# Fitting a nanobody to a PcfJ domain-containing protein

How can a binder cover greasy side chains while satisfying the polar groups scattered among them? That is the problem on this PcfJ domain-containing protein from *Mannheimia haemolytica*, where a largely helical site mixes phenylalanines and leucines with histidines, glutamines and acids.

Target: MMRLTKHFYLLSTSWSSPIDICYINEIEFQPLTTGQMLFDEGQRMRHCIFTYIDICSEGRYLAFSVKIANESATLGLIKHRGNWKIEQFRYACNIAVCEPMILAAAQKLCKLLNKQSALPQN

Starting nanobody: QVQLQESGGGLVQAGGSLRLSCAASGSTISDYNLGWYRQAPGKLRELVAAISKYGLTYYADSVKGRFTISRDNAKNTVYLQMNSLKAEDTAVYYCNADYLSPGGRYDYWGQGTQVTVSS

In silico complex, binder last:
Amino acid sequence: MMRLTKHFYLLSTSWSSPIDICYINEIEFQPLTTGQMLFDEGQRMRHCIFTYIDICSEGRYLAFSVKIANESATLGLIKHRGNWKIEQFRYACNIAVCEPMILAAAQKLCKLLNKQSALPQN
Amino acid sequence: QVQLQESGGGLVQAGGSLRLSCAASGSTISDYNLGWYRQAPGKLRELVAAISKYGLTYYADSVKGRFTISRDNAKNTVYLQMNSLKAEDTAVYYCNADYLSPGGRYDYWGQGTQVTVSS
């Protein structure tokens, strides 16, 4: 199998995000909108988020690189019955984010995304 | 339900090679993303290599060029070929199988196999 050719195609895949980089409670949320971005996030954070390129490209998953003062985390949202919900929120090495204020910021992000989805589209 | 069993660990001299195997049972692995993680004493578990269900591979910078992940769906097995081993590769190595569906995430881990690299 031509691993290099398939690798290049997957990494060059892109998709849109309903929201650009944003700040909630001084926490930065940067959407990851290409296969290369997912691959780089996985390398930096030592997890395998790049294995989700297919469901991101289908509009079913949206990942964010998250900066919190001196910490970095990865946020994954899954679309369930038309609504975005937190699927995973992890620091490097898959350590769960548990801080209530940080989780609240991610929940507020979901609410913003779901409000945009409720607007009529033509 | 997937059960994962690692094998192939052991004691090896620096510069040597080992091949880890992870046999899956209970379900086929063809739809799963597969990975090898490692954890040294006092350190966090870190991703070493991963292979998606479509064959896209990832390697940590510390092992790139020395380690190769592969999958054999017919044997329901994932492998990690480890060449040019260094003392810093000493750790317990864990196999992981991951499947994300609209209904939830299914995340399975083996019990681990010890790799010890001596000088």

Numbering runs sequentially along each chain, without an antibody scheme. Every structure and binding outcome here is computed, with no affinity measurement behind it. Each candidate carries one substitution in the nanobody and is compared with the baseline, the best design so far.

## CDR2 and the target's helices

What does Y58L do to a tyrosine that rests against target Phe39, Gln43 and Phe50?

Prediction: It ranks far higher and becomes the baseline. Leucine keeps those partners and adds target Gly42, while the backbone of binder Tyr59 gains a hydrogen bond to target Gln43. The smaller side chain probably lets the strand settle closer, although some contacts elsewhere disappear.

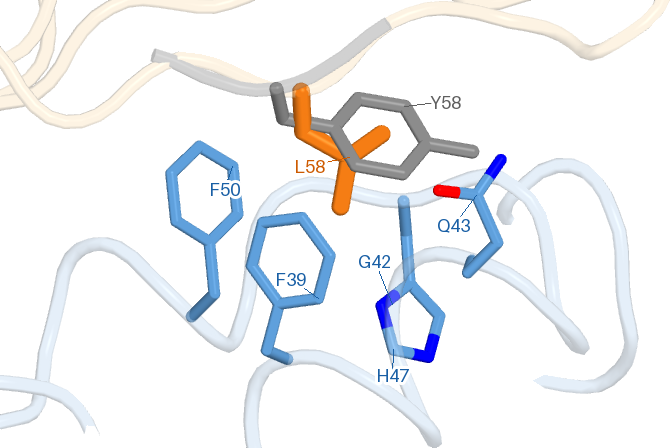
Y58L beside target Phe39, Gly42, Gln43 and Phe50, with the old side chain gray, the new one orange and target residues blue. Each close-up shows one of several predicted models, with close polar atoms joined by dashes; the discussion ignores those that don't recur across predictions.

Next door, binder Thr57 only grazes target Phe39 and Phe50. How does T57Y fare?

Prediction: The calculation strongly disfavors it. Tyrosine reaches target Arg3, but binder Asn33 loses its hydrogen bond to the backbone of target Thr51, and binder Tyr54 leaves target Leu10. The ring may nudge the loops out of position.

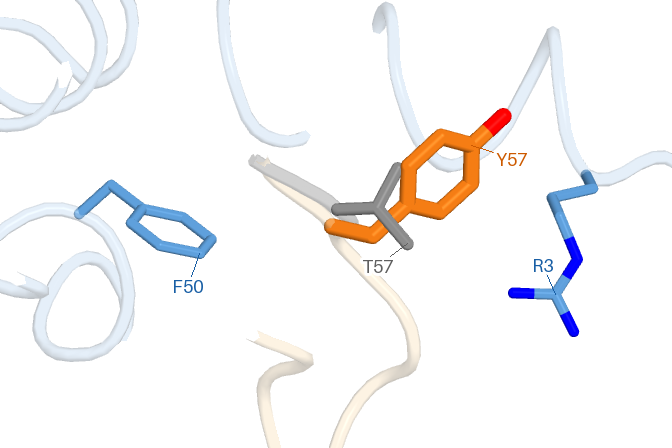
T57Y with target Arg3 and Phe50.

Binder Leu56 lies against target His7, Phe39 and Phe50, and its backbone hydrogen-bonds to that histidine. What happens with L56Y?

Prediction: This candidate is expected to be a much weaker binder. Its placement on the target is too uncertain to interpret contacts, though a bulky, polar-tipped ring could plausibly crowd this spot.

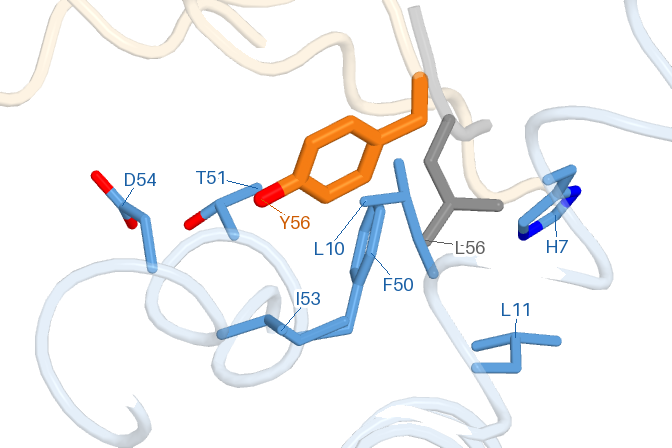
L56Y with target His7, Leu10, Leu11 and Phe50.

## Around target Phe50, Thr51 and Tyr52

In CDR3, Asp98 touches and hydrogen-bonds to target Tyr52. What does D98N, which removes its charge, do?

Prediction: The change looks harmless, but offers no gain and is not kept. Asparagine merely brushes target Cys48 and Tyr52, suggesting that the lost hydrogen bond contributes little overall.

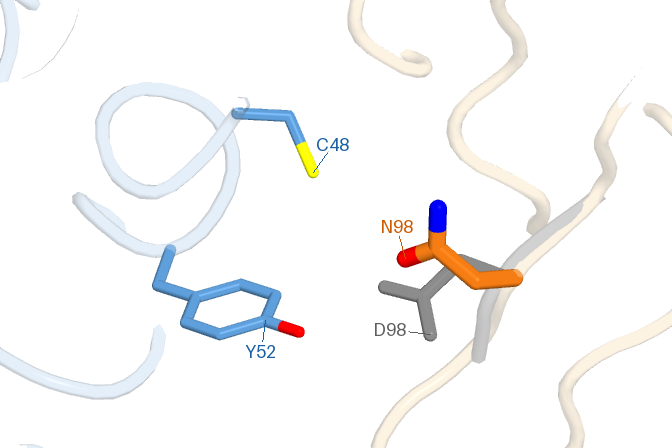
D98N with target Cys48 and Tyr52.

How does L56I compare with the leucine that meets target His7, Phe39 and Phe50?

Prediction: It ranks lower. Isoleucine retains those neighbors and adds target Leu10, but loses the backbone hydrogen bond to target His7. Shape seems to matter here as well as greasiness.

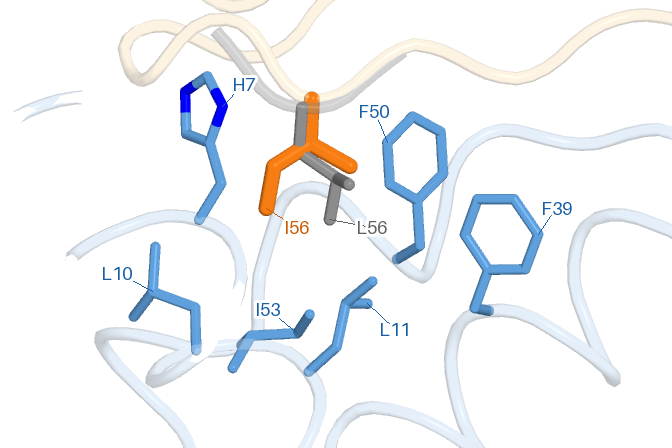
L56I with target His7, Leu10, Phe39 and Phe50.

What if D98S shortens the aspartate that hydrogen-bonds to target Tyr52?

Prediction: The ranking is about the same, and Asp98 stays. Serine makes no consistent contact with the target, which again suggests that this position bears little load.

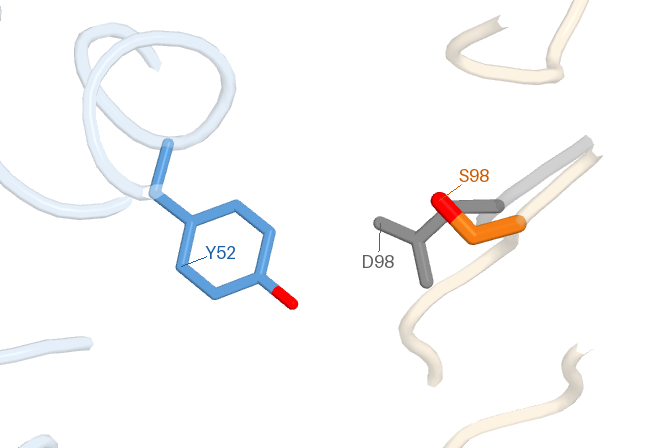
D98S with target Tyr52.

Binder Ser52 sits against target Thr51. What comes of the extra methyl in S52T?

Prediction: The nanobody is predicted to bind more weakly. Threonine touches target Phe50 as well as Thr51, so no lost contact explains the result. The branch may strain a snug fit.

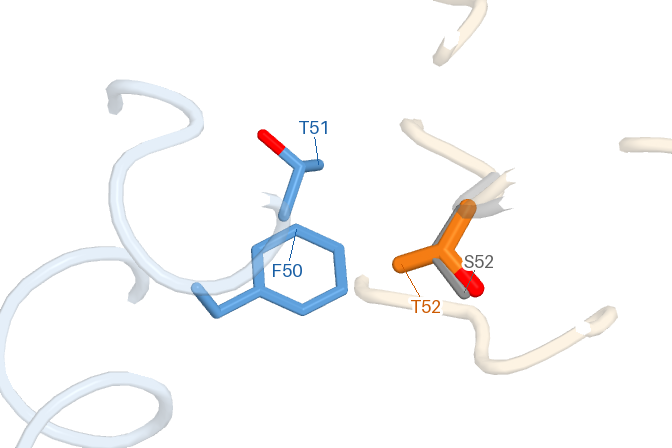
S52T with target Phe50 and Thr51.

## Along the CDR2 hairpin

L56N puts an amide where leucine contacts target His7, Phe39 and Phe50. How does it rank?

Prediction: Far lower. Asparagine touches only target Leu10, having lost both phenylalanines and the backbone hydrogen bond to target His7. A polar group is probably a poor match for this oily surface.

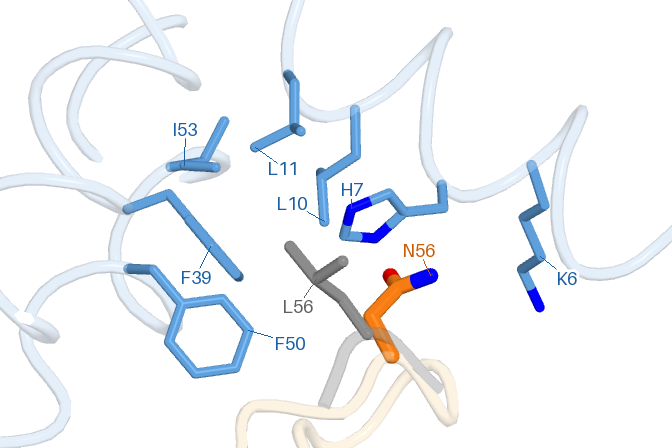
L56N with target His7, Leu10, Phe39 and Phe50.

Binder Leu58 spans target Phe39, Gly42, Gln43 and Phe50. What does moving its branch point with L58I do?

Prediction: The substitution is predicted to be very harmful. Isoleucine misses target Phe39, and binder Asp61 loses its hydrogen bond to target Gln43. Of the residues tried here, only leucine reaches both target Phe39 and Gly42, which may explain its advantage.

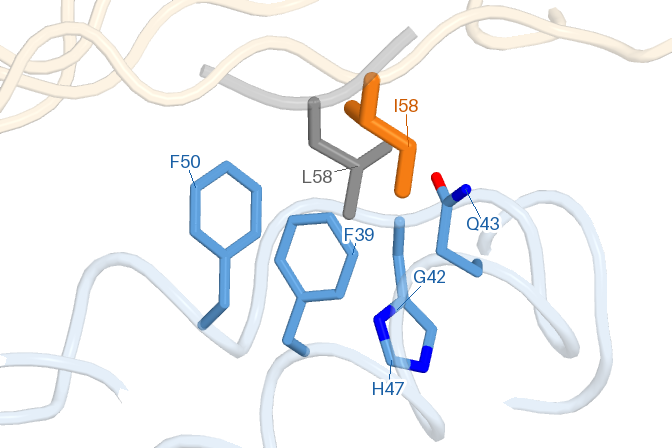
L58I with target Phe39, Gly42, Gln43 and Phe50.

Binder Gly55 hydrogen-bonds to target His7 through its backbone. What follows when G55T gives it a side chain?

Prediction: The calculation favors it, making this the new baseline. Threonine keeps the backbone bond and offers its hydroxyl to the same histidine, while binder Tyr54 regains a hydrogen bond to target Asp54. The added polar pairing likely steadies the turn.

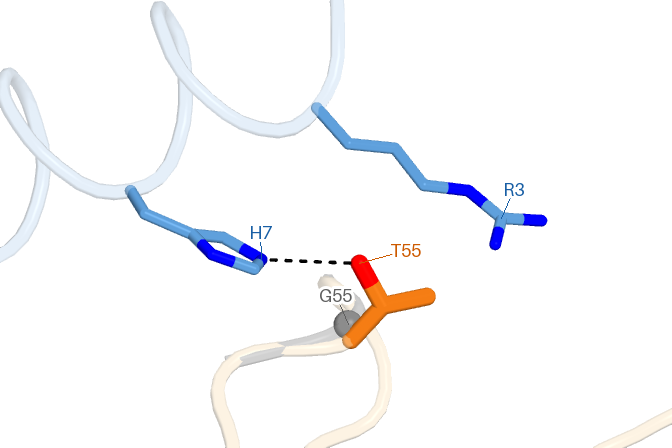
G55T with target Arg3 and His7.

Binder Tyr59 also uses its backbone, bonding to target Gln43. How does Y59S turn out?

Prediction: It is essentially neutral, and the baseline stands. Serine makes the same backbone bond, so the ring appears unimportant to the interface.

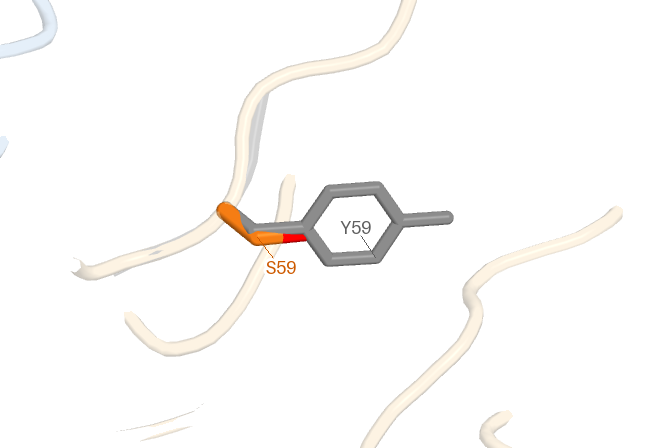
Y59S, with no target residue close enough to be drawn.

The methyl of binder Ala50 meets target Phe50. What happens when A50G removes it?

Prediction: Expect a weaker binder. Glycine hardly reaches the ring, and binder Tyr54 loses its hydrogen bond to target Asp54. The methyl probably fills a small but useful space.

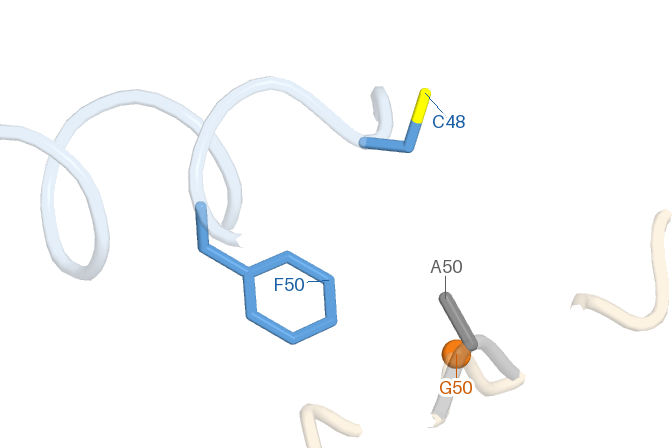
A50G with target Cys48 and Phe50.

## Across the three loops

In CDR1, Asn33 leans on target Thr51 and hydrogen-bonds to both its side chain and its backbone. What is the effect of N33G?

Prediction: The design is predicted to bind more tightly and takes over as the baseline. Glycine scarcely contacts target Thr51, and although binder Leu56 regains a contact with target Phe39, several others vanish. The contacts do not explain the gain well; relief of crowding is one possibility.

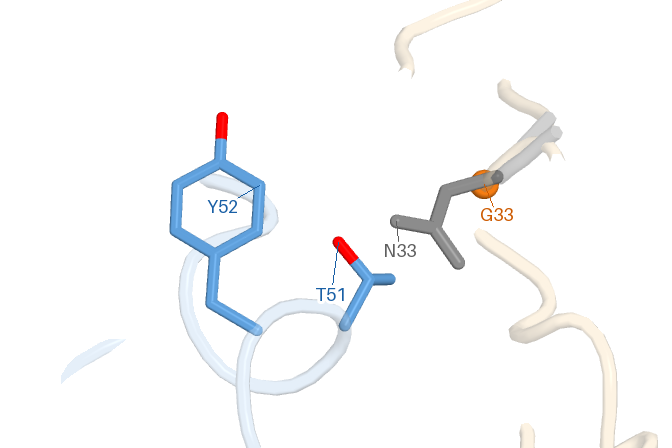
N33G with target Thr51 and Tyr52.

Binder Leu56 now nestles among target His7, Leu10, Leu11, Phe39 and Phe50, with its backbone still bonded to the histidine. How does L56F do?

Prediction: It is heavily disfavored. Phenylalanine keeps most of those neighbors but loses target Leu10 and the backbone bond. With the tyrosine, isoleucine and asparagine results, this suggests a pocket that needs leucine's size, shape and nonpolar character together.

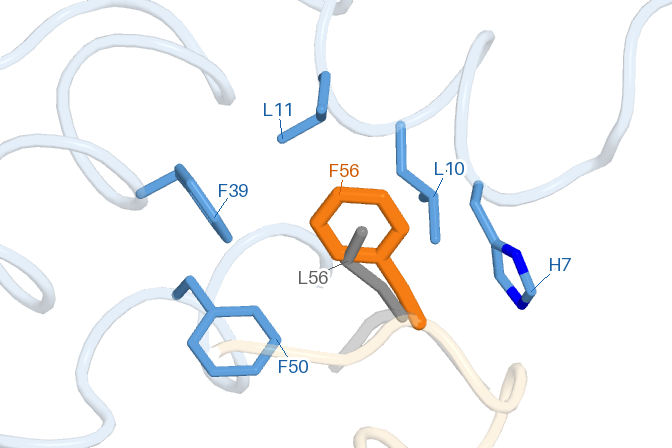
L56F with target His7, Leu10, Leu11, Phe39 and Phe50.

In CDR3, Arg105 forms a salt bridge with target Glu87, hydrogen-bonds to target Tyr52 and lies along it and target Gln88. What does R105P bring?

Prediction: Binding is expected to be much weaker. Proline makes only glancing contact with target Glu87, and new framework interactions with target Asn94 and Arg46 do not compensate. Losing arginine's charge and reach is the likely cause, though proline may also distort the loop.

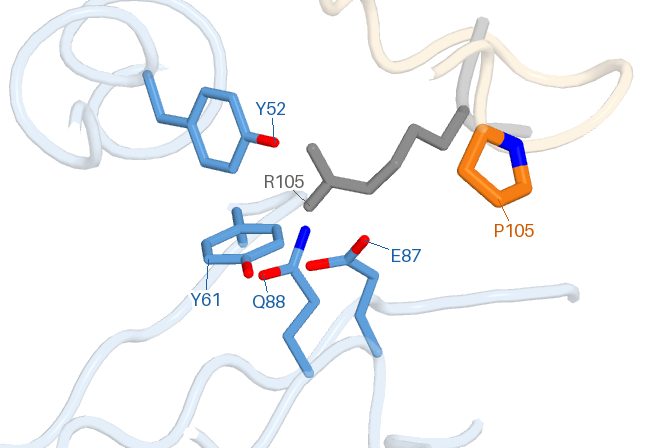
R105P with target Tyr52, Glu87 and Gln88.

## The whole interface

The best design carries N33G + G55T + Y58L. It ranks far higher than the starting nanobody, and its interface is modelled with confidence.

Final nanobody: QVQLQESGGGLVQAGGSLRLSCAASGSTISDYGLGWYRQAPGKLRELVAAISKYTLTLYADSVKGRFTISRDNAKNTVYLQMNSLKAEDTAVYYCNADYLSPGGRYDYWGQGTQVTVSS

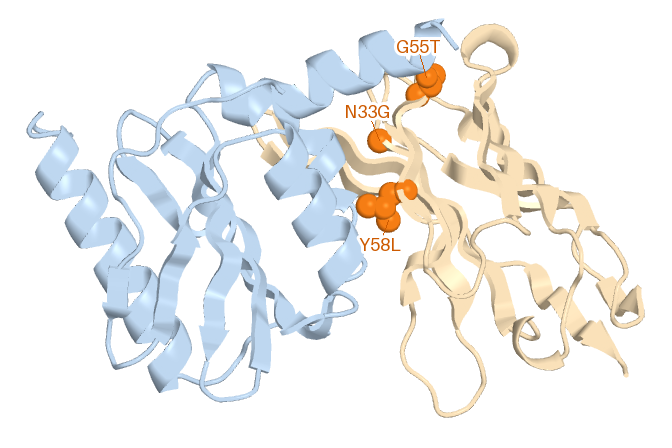
The final complex, with the target pale blue, the binder pale orange and the side chains that differ from the start as orange spheres.

What does this target want? The predictions favor leucines at binder positions 56 and 58, covering target Phe39 and Phe50, with alanine at 50 and serine at 52 fitting close by. At the polar margins, they favor threonine at 55 for target His7 and arginine at 105 for target Glu87 and Tyr52. Glycine is preferred to asparagine at 33, while positions 59 and 98 tolerate the polar replacements tried. Binder Lys53 and Tyr54 engage target Asp54, and binder Leu100 covers target Tyr52, Ile55 and Tyr61, but these go untested.

The calculation advises against aromatic rings at binder positions 56 to 58, branching next to the backbone at 52, 56 or 58, an amide at 56, glycine at 50 and proline at 105.